# A nanobody against a bacterial DUF2017 protein, one replacement at a time

Our target is a bacterial DUF2017 domain-containing protein: MIPFVRRADGVHLGMSSGERGVLTSLTEQLQQVLDGDLSSDPVAARMFPDAYRDDPDASAEFRRWTESDLVAQKTTNASTVHAWLTGARDGAFTSEDEQAWLRCLTDLRLTIADRLGIVDAATEAQSYGADTGVGLRDVYDWLGYVQEHLVETLTSAR

Our starting binder is this nanobody: QVQLQESGGGLVAAGGSLRLSCAASGNLSRIIERGWYRQAPGKERELVASIRLSGSIKYADSVKGRFTISRDNAKNTVYLAMASLKPEDTAVYYCAAEGYKVDLYGATVTLEGEYWGQGTQVTVSS

In silico complex, binder last:
């Protein structure tokens, strides 16, 4: 399925039910991270780089200063994407929808990129299954395709 | 549960063409990989072609350049266009679908379900 489709009234979500299922699961996992304790979660470390990472007191202070704005932005983006995936929103994307999708896809890709670094060091078992199954690298590449297709559709180059 | 139904098999002369179809029904959320396998008499089942979530396609070396896998996600259908058929392509062709759970926290992708069609016979006469 083409993930996004330009129609006369704008860009529409075009993902298959399987693709929506995968992305819904990923988006829900991201929402849980953003709603929880960010100081103890490896996903949070990826989303807030260059914080005072080796100083727990400084890291807590950084989160107080920036967290309300950044967490609110990321939470809004993830919630918007989730609403589209579950059918609570339909029709044509607004400009706000477009930005929420681009940013949420970026957050998911950054999270998986971090995991691929850790997973690559420990993932020999997953490479043995490459001919019979889907690896975390395939999900990462798929999200890249989805994001690239969104950008192309928004620019009408397609 | 996912149900897969193949169609399009039959008898064809060498050098001929066939197009197989695999329609999927049921709960398709989490189905990430679809493919075609075949089993010739006295041989093990082997991969013919697969298409993954990313759009990545694999072909067996023996069919590369002659067979084309494609999908229509709106119809939940995967196709195998077979051209330049040879007697050694004679087999029962099975479509398959694989469902996966992706866990971002655990950094894992786990096979949750493997589904198969009943198979369709392709016979290539010399």

Let's begin with the site, which is mostly helical. Numbering runs sequentially along each chain, without an antibody scheme. The nanobody's CDR3 loop meets the target's Leu26, Gln29, Val33, Ile112 and Arg115. Its CDR2 loop lies against the target's Asp138 and Trp142, while CDR1 touches the target's Val22. A target loop carrying Gly133 and Val134 draws contacts from all three CDRs.

Every structure and binding outcome here is a computer prediction, with no measurement behind it. Each step makes one replacement in the running best and is compared with that design.

## Step 1: Y105P

With Y105P introduced, the predicted affinity rises. In CDR3, Tyr105 rests against the target's Gln29, Val33 and Val43 and hydrogen-bonds to the Val33 backbone. Proline gives up that bond and Val43, but keeps the other packing and adds the target's Gln32. Contacts also shift elsewhere in all three CDRs. Proline restricts the backbone, so it may steady a useful loop shape. We carry it forward.

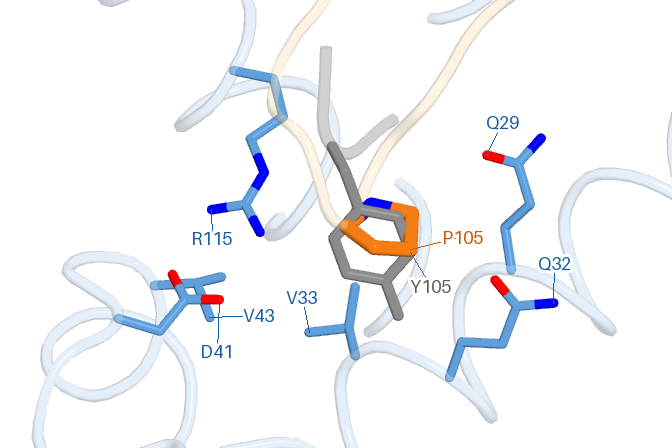
Y105P near the target's Gln29, Gln32 and Val33, with the old side chain gray, the new one orange and target residues blue. Each close-up shows one of several predicted models, with close polar atoms joined by dashes; a bond that most other predictions lack is treated as absent in the text.

## Step 2: L104N

L104N greatly destabilizes the modelled complex. Leu104, in CDR3, nestles among the target's Leu26, Gln29, Thr111 and Ile112, and its backbone hydrogen-bonds to Gln29 and Arg115. With asparagine, no reliable bound arrangement emerges. A polar amide probably sheds its water for little return in this largely nonpolar pocket. Leucine stays.

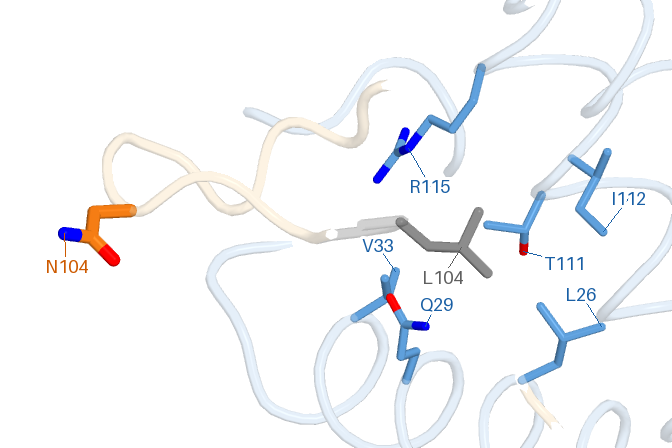
L104N, superimposed on the earlier pose, among the target's Leu26, Gln29 and Ile112.

## Step 3: L53I

On this prediction, L53I would make binding weaker. Both side chains at this CDR2 position touch the target's Val22 and Trp142. However, backbone hydrogen bonds from binder positions 53 and 54 to the target's Asp138 disappear, even as the binder's Arg52 gains a salt bridge to it. Isoleucine branches closer to the backbone, which may disturb the loop. We keep leucine.

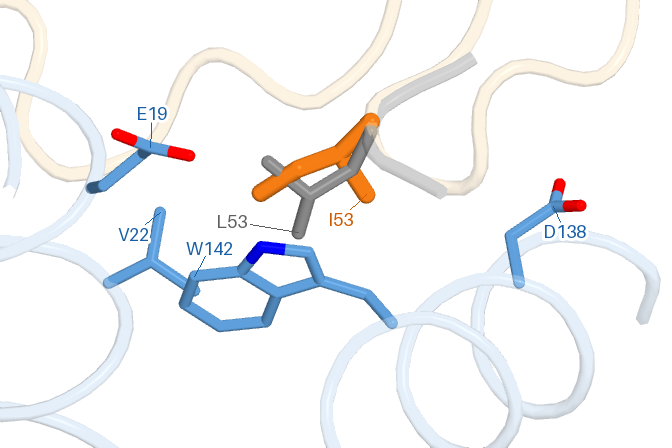
L53I beside the target's Val22, Asp138 and Trp142.

## Step 4: L104Y

By the model's reckoning, the L104Y variant is a far weaker binder than the running best. Tyrosine keeps leucine's packing partners and adds the target's Leu30 and Leu108, but loses the backbone hydrogen bond to Arg115. So touching more residues need not mean fitting better: the ring may be too bulky for the pocket. We set it aside.

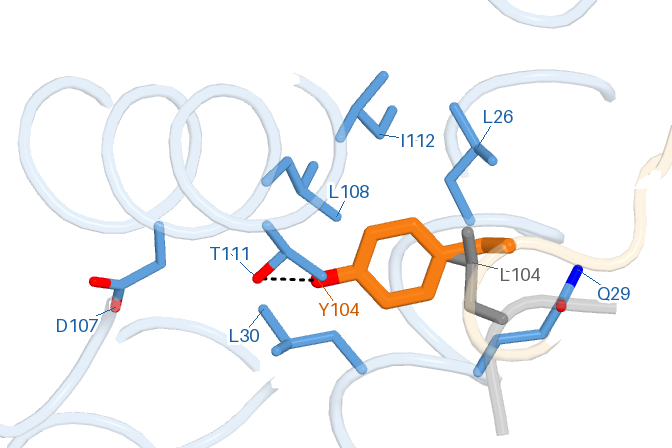
L104Y among the target's Leu26, Leu30, Leu108 and Ile112.

## Step 5: A107G

The A107G change helps predicted binding. Ala107, in CDR3, leans on the target's Arg115, whereas glycine only grazes that residue and Leu136. Meanwhile, the binder's Pro105 gains a backbone hydrogen bond to Arg115, and its framework Ala74 meets the target's Met1. Removing the methyl group may give the loop room or freedom to settle. Glycine joins the running best.

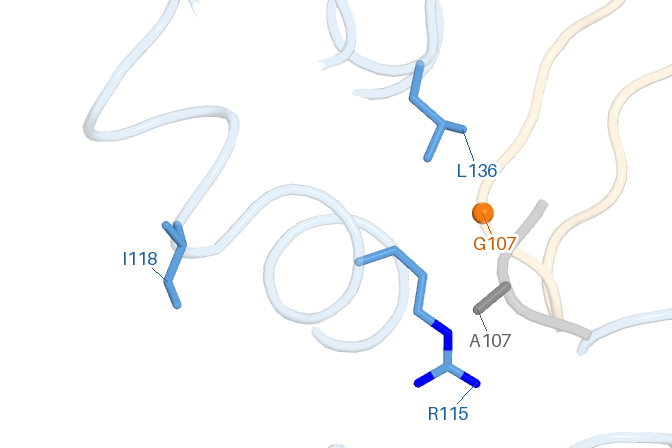
A107G near the target's Arg115 and Leu136.

## Step 6: T108M

With T108M introduced, the computed affinity falls. Neither threonine nor methionine makes a lasting target contact from this CDR3 position. The binder's Ala74 loses touch with the target's Met1, but the contacts offer no clear explanation. Threonine stays.

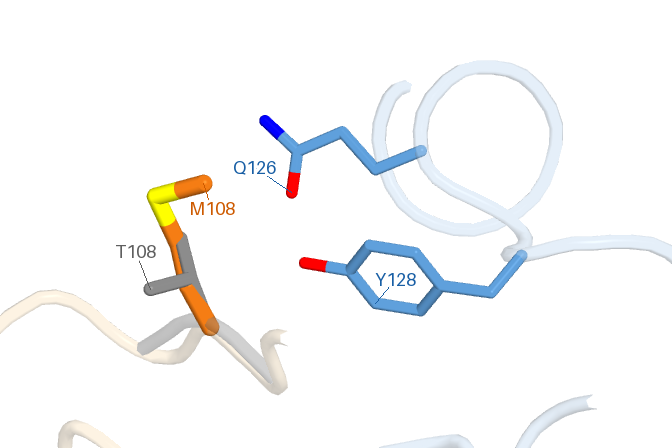
T108M with the target's Gln126 and Tyr128.

## Step 7: P105T

P105T destabilizes the predicted complex. Threonine preserves the backbone hydrogen bond to the target's Arg115, but loses proline's packing against Gln29 and Val33. That suggests the ring itself contributes, through its nonpolar surface, its rigidity or both. We keep proline.

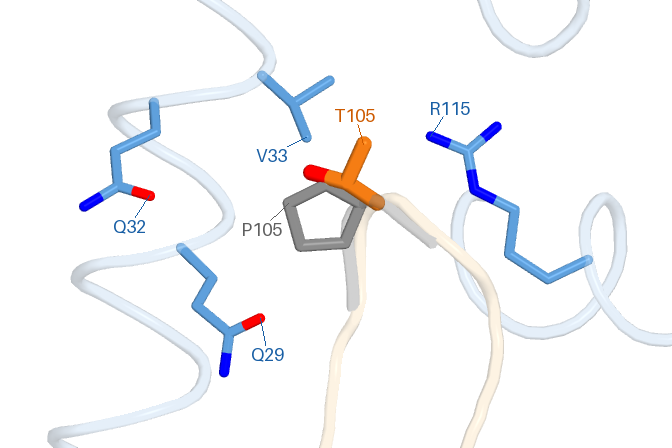
P105T beside the target's Gln29, Val33 and Arg115.

## Step 8: L53M

On this prediction, L53M would leave binding about the same. Methionine touches the target's Val22 and Trp142 just as leucine does, although the binder's Ala74 loses its contact with the target's Met1. A flexible hydrophobic side chain of similar size seems an adequate substitute. With no clear gain, leucine remains.

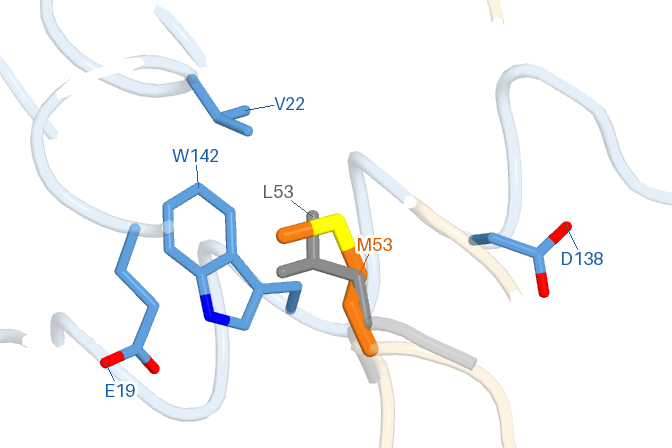
L53M near the target's Val22 and Trp142.

## Step 9: I32L

By the model's reckoning, the I32L variant is a stronger binder than the running best. At this stage Ile32, in CDR1, contacts only the target's Val134; leucine reaches Val22 as well. Moving the branch outward apparently lets a side chain of the same size bridge both valines. We carry Leu32 forward.

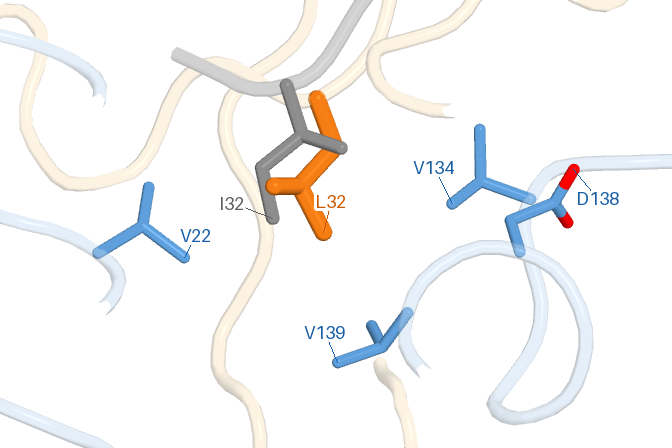
I32L with the target's Val22 and Val134.

## Step 10: D103Q

The D103Q change hurts predicted binding. Aspartate and glutamine both merely brush the target's Gln29 from CDR3, and the binder's Leu104 actually gains a backbone hydrogen bond to the target's Arg115. Losing the negative charge might matter, but these contacts don't account for the result. Aspartate stays.

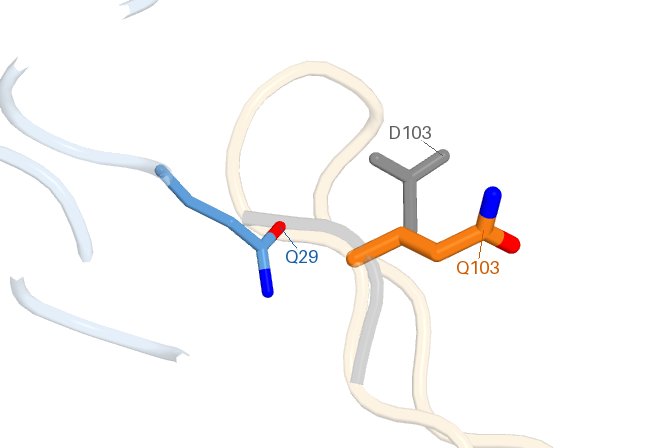
D103Q beside the target's Gln29.

## Step 11: L104D

With L104D introduced, the predicted affinity falls steeply. In the running best, Leu104 sits against the target's Gln29, Leu30, Thr111 and Ile112. The aspartate variant cannot be placed on the target with confidence. Burying a charge among these neighbours is probably too costly, and we keep leucine.

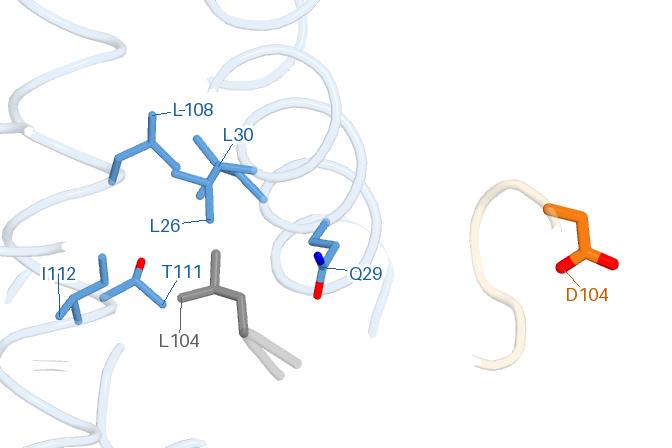
L104D, superimposed on the earlier pose, among the target's Leu30, Thr111 and Ile112.

## Step 12: L104P

L104P severely destabilizes the modelled complex, and again no dependable pose emerges. Leucine both fills the pocket and hydrogen-bonds through its backbone to the target's Gln29. Proline has less reach, lacks a backbone NH and constrains the chain, so it could disrupt both roles. What suits binder position 105 does not transfer next door, and leucine stays.

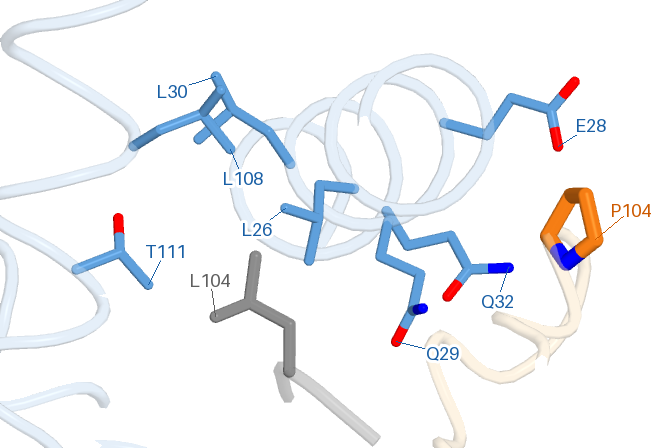
L104P, superimposed on the earlier pose, near the target's Leu26, Gln29 and Leu30.

## Step 13: G107L

On this prediction, G107L would make binding much weaker. Leucine presses against the target's Arg115 and Leu136, which glycine hardly reaches, and the binder's Val102 gains contact with the target's Leu26. Yet glycine outperforms both alanine and leucine, suggesting that this position needs space or backbone freedom more than packing. We keep glycine.

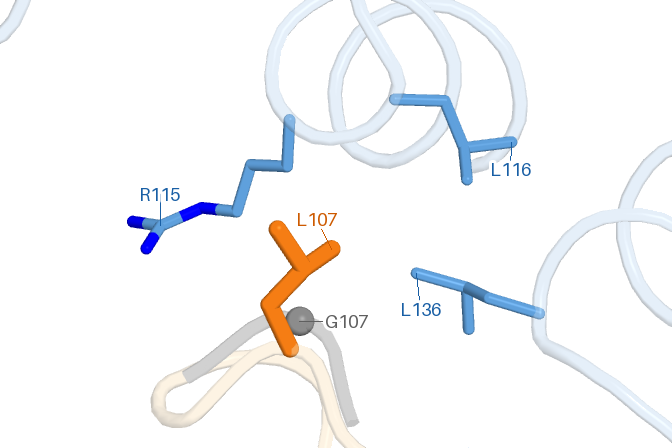
G107L beside the target's Arg115 and Leu136.

## Step 14: E33P

By the model's reckoning, the E33P variant is a weaker binder than the running best. Glu33, in CDR1, lies against the target's Val134; proline makes no consistent contact, and the nanobody shifts. The binder's Arg30 picks up the target's Gly18, Gly21 and Val22, but its Ser29 leaves Gly21, and its Leu32 and Arg52 stop packing against Val134. Proline may reshape CDR1 at the expense of that cluster. Glutamate remains.

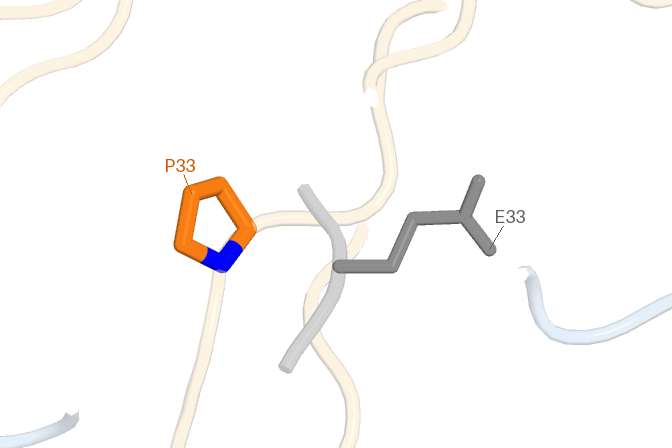
E33P, with the old binder superimposed on the new pose and no target residue near enough to draw.

## Step 15: L53R

The L53R change badly hurts predicted binding. Arginine still touches the target's Val22 and Trp142, while the binder's Val109 loses the target's Val134. With the immediate partners unchanged, the likely difficulty is a long, charged side chain on a hydrophobic patch. Leucine stays.

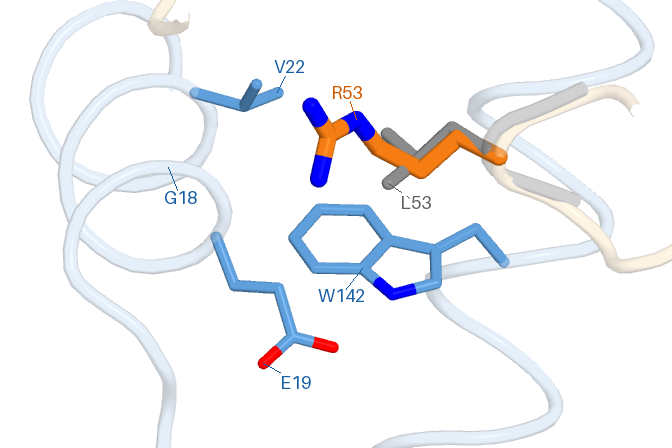
L53R near the target's Glu19, Val22 and Trp142.

## Step 16: L32D

With L32D introduced, the computed affinity drops sharply. Leucine bridges the target's Val22 and Val134, and aspartate holds neither. The binder's Arg52 also loses Val134, and its Leu53 loses Val22. A short, charged group probably unsettles the nonpolar packing that CDR1 shares with CDR2. We keep leucine.

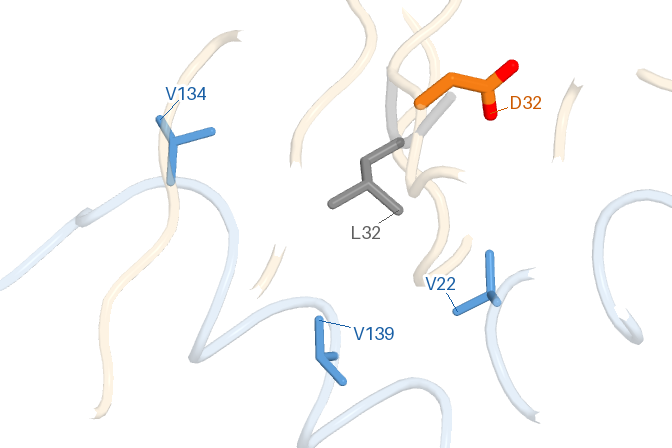
L32D with the target's Val22, Val134 and Val139.

## Step 17: L53D

L53D greatly destabilizes the predicted complex. Where leucine covers the target's Val22 and Trp142, aspartate yields no trustworthy bound structure. Its carboxylate is presumably a poor match for that surface, and the target's nearby Glu19 may repel it. Leucine remains.

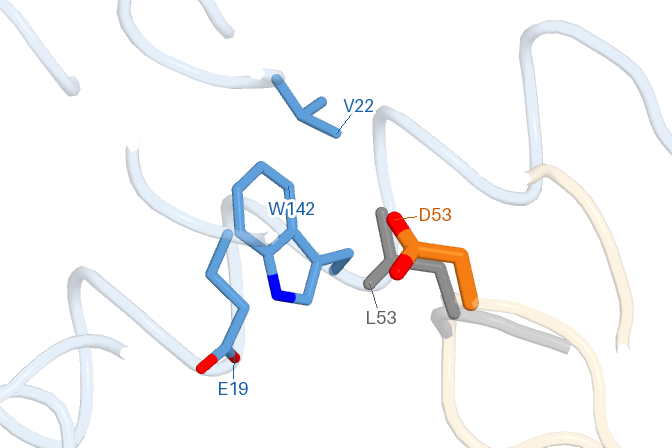
L53D, superimposed on the earlier pose, near the target's Glu19, Val22 and Trp142.

## The resulting design

The best design overall combines Y105P, A107G and I32L. It is predicted to bind far better than the starting nanobody, and its interface is modelled with confidence.

Here is its sequence: QVQLQESGGGLVAAGGSLRLSCAASGNLSRILERGWYRQAPGKERELVASIRLSGSIKYADSVKGRFTISRDNAKNTVYLAMASLKPEDTAVYYCAAEGYKVDLPGGTVTLEGEYWGQGTQVTVSS

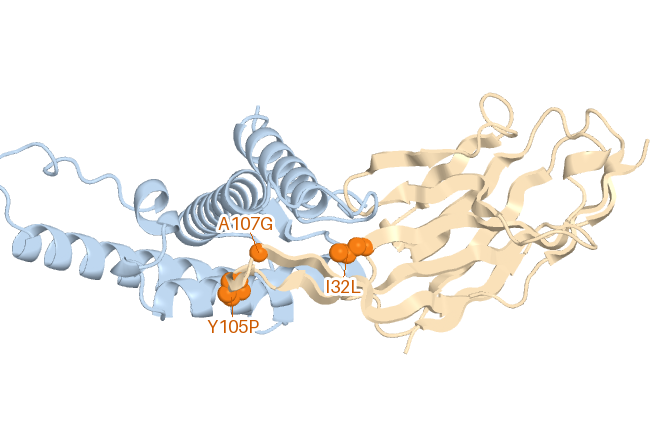
The whole final complex, with the target pale blue, the binder pale orange and the side chains changed from the start as orange spheres.

So what does this target want from a binder? The predictions favor medium-sized hydrophobic side chains at three anchors. The binder's Leu104 fits against the target's Gln29, Leu30, Thr111 and Ile112. Its Leu32 spans the target's Val22 and Val134. Its Leu53 covers the target's Val22 and Trp142, where methionine does about as well. Shape counts too, since leucine beats isoleucine at both 32 and 53.

Around the CDR3 anchor, the predictions favor proline at 105 and glycine at 107, along with the original Asp103 and Thr108. That loop's backbone hydrogen-bonds to the target's Gln29 and Arg115. In CDR2, Arg52 and Ser54 make polar contacts with the target's Asp138, though no replacement tests either one.

The predictions argue against charge at binder positions 32, 53 and 104, against asparagine, tyrosine or proline at 104, against proline at 33, and against bulk at 107. They favor close-fitting nonpolar anchors on loops that can settle around them, even where a larger side chain would touch more of the target.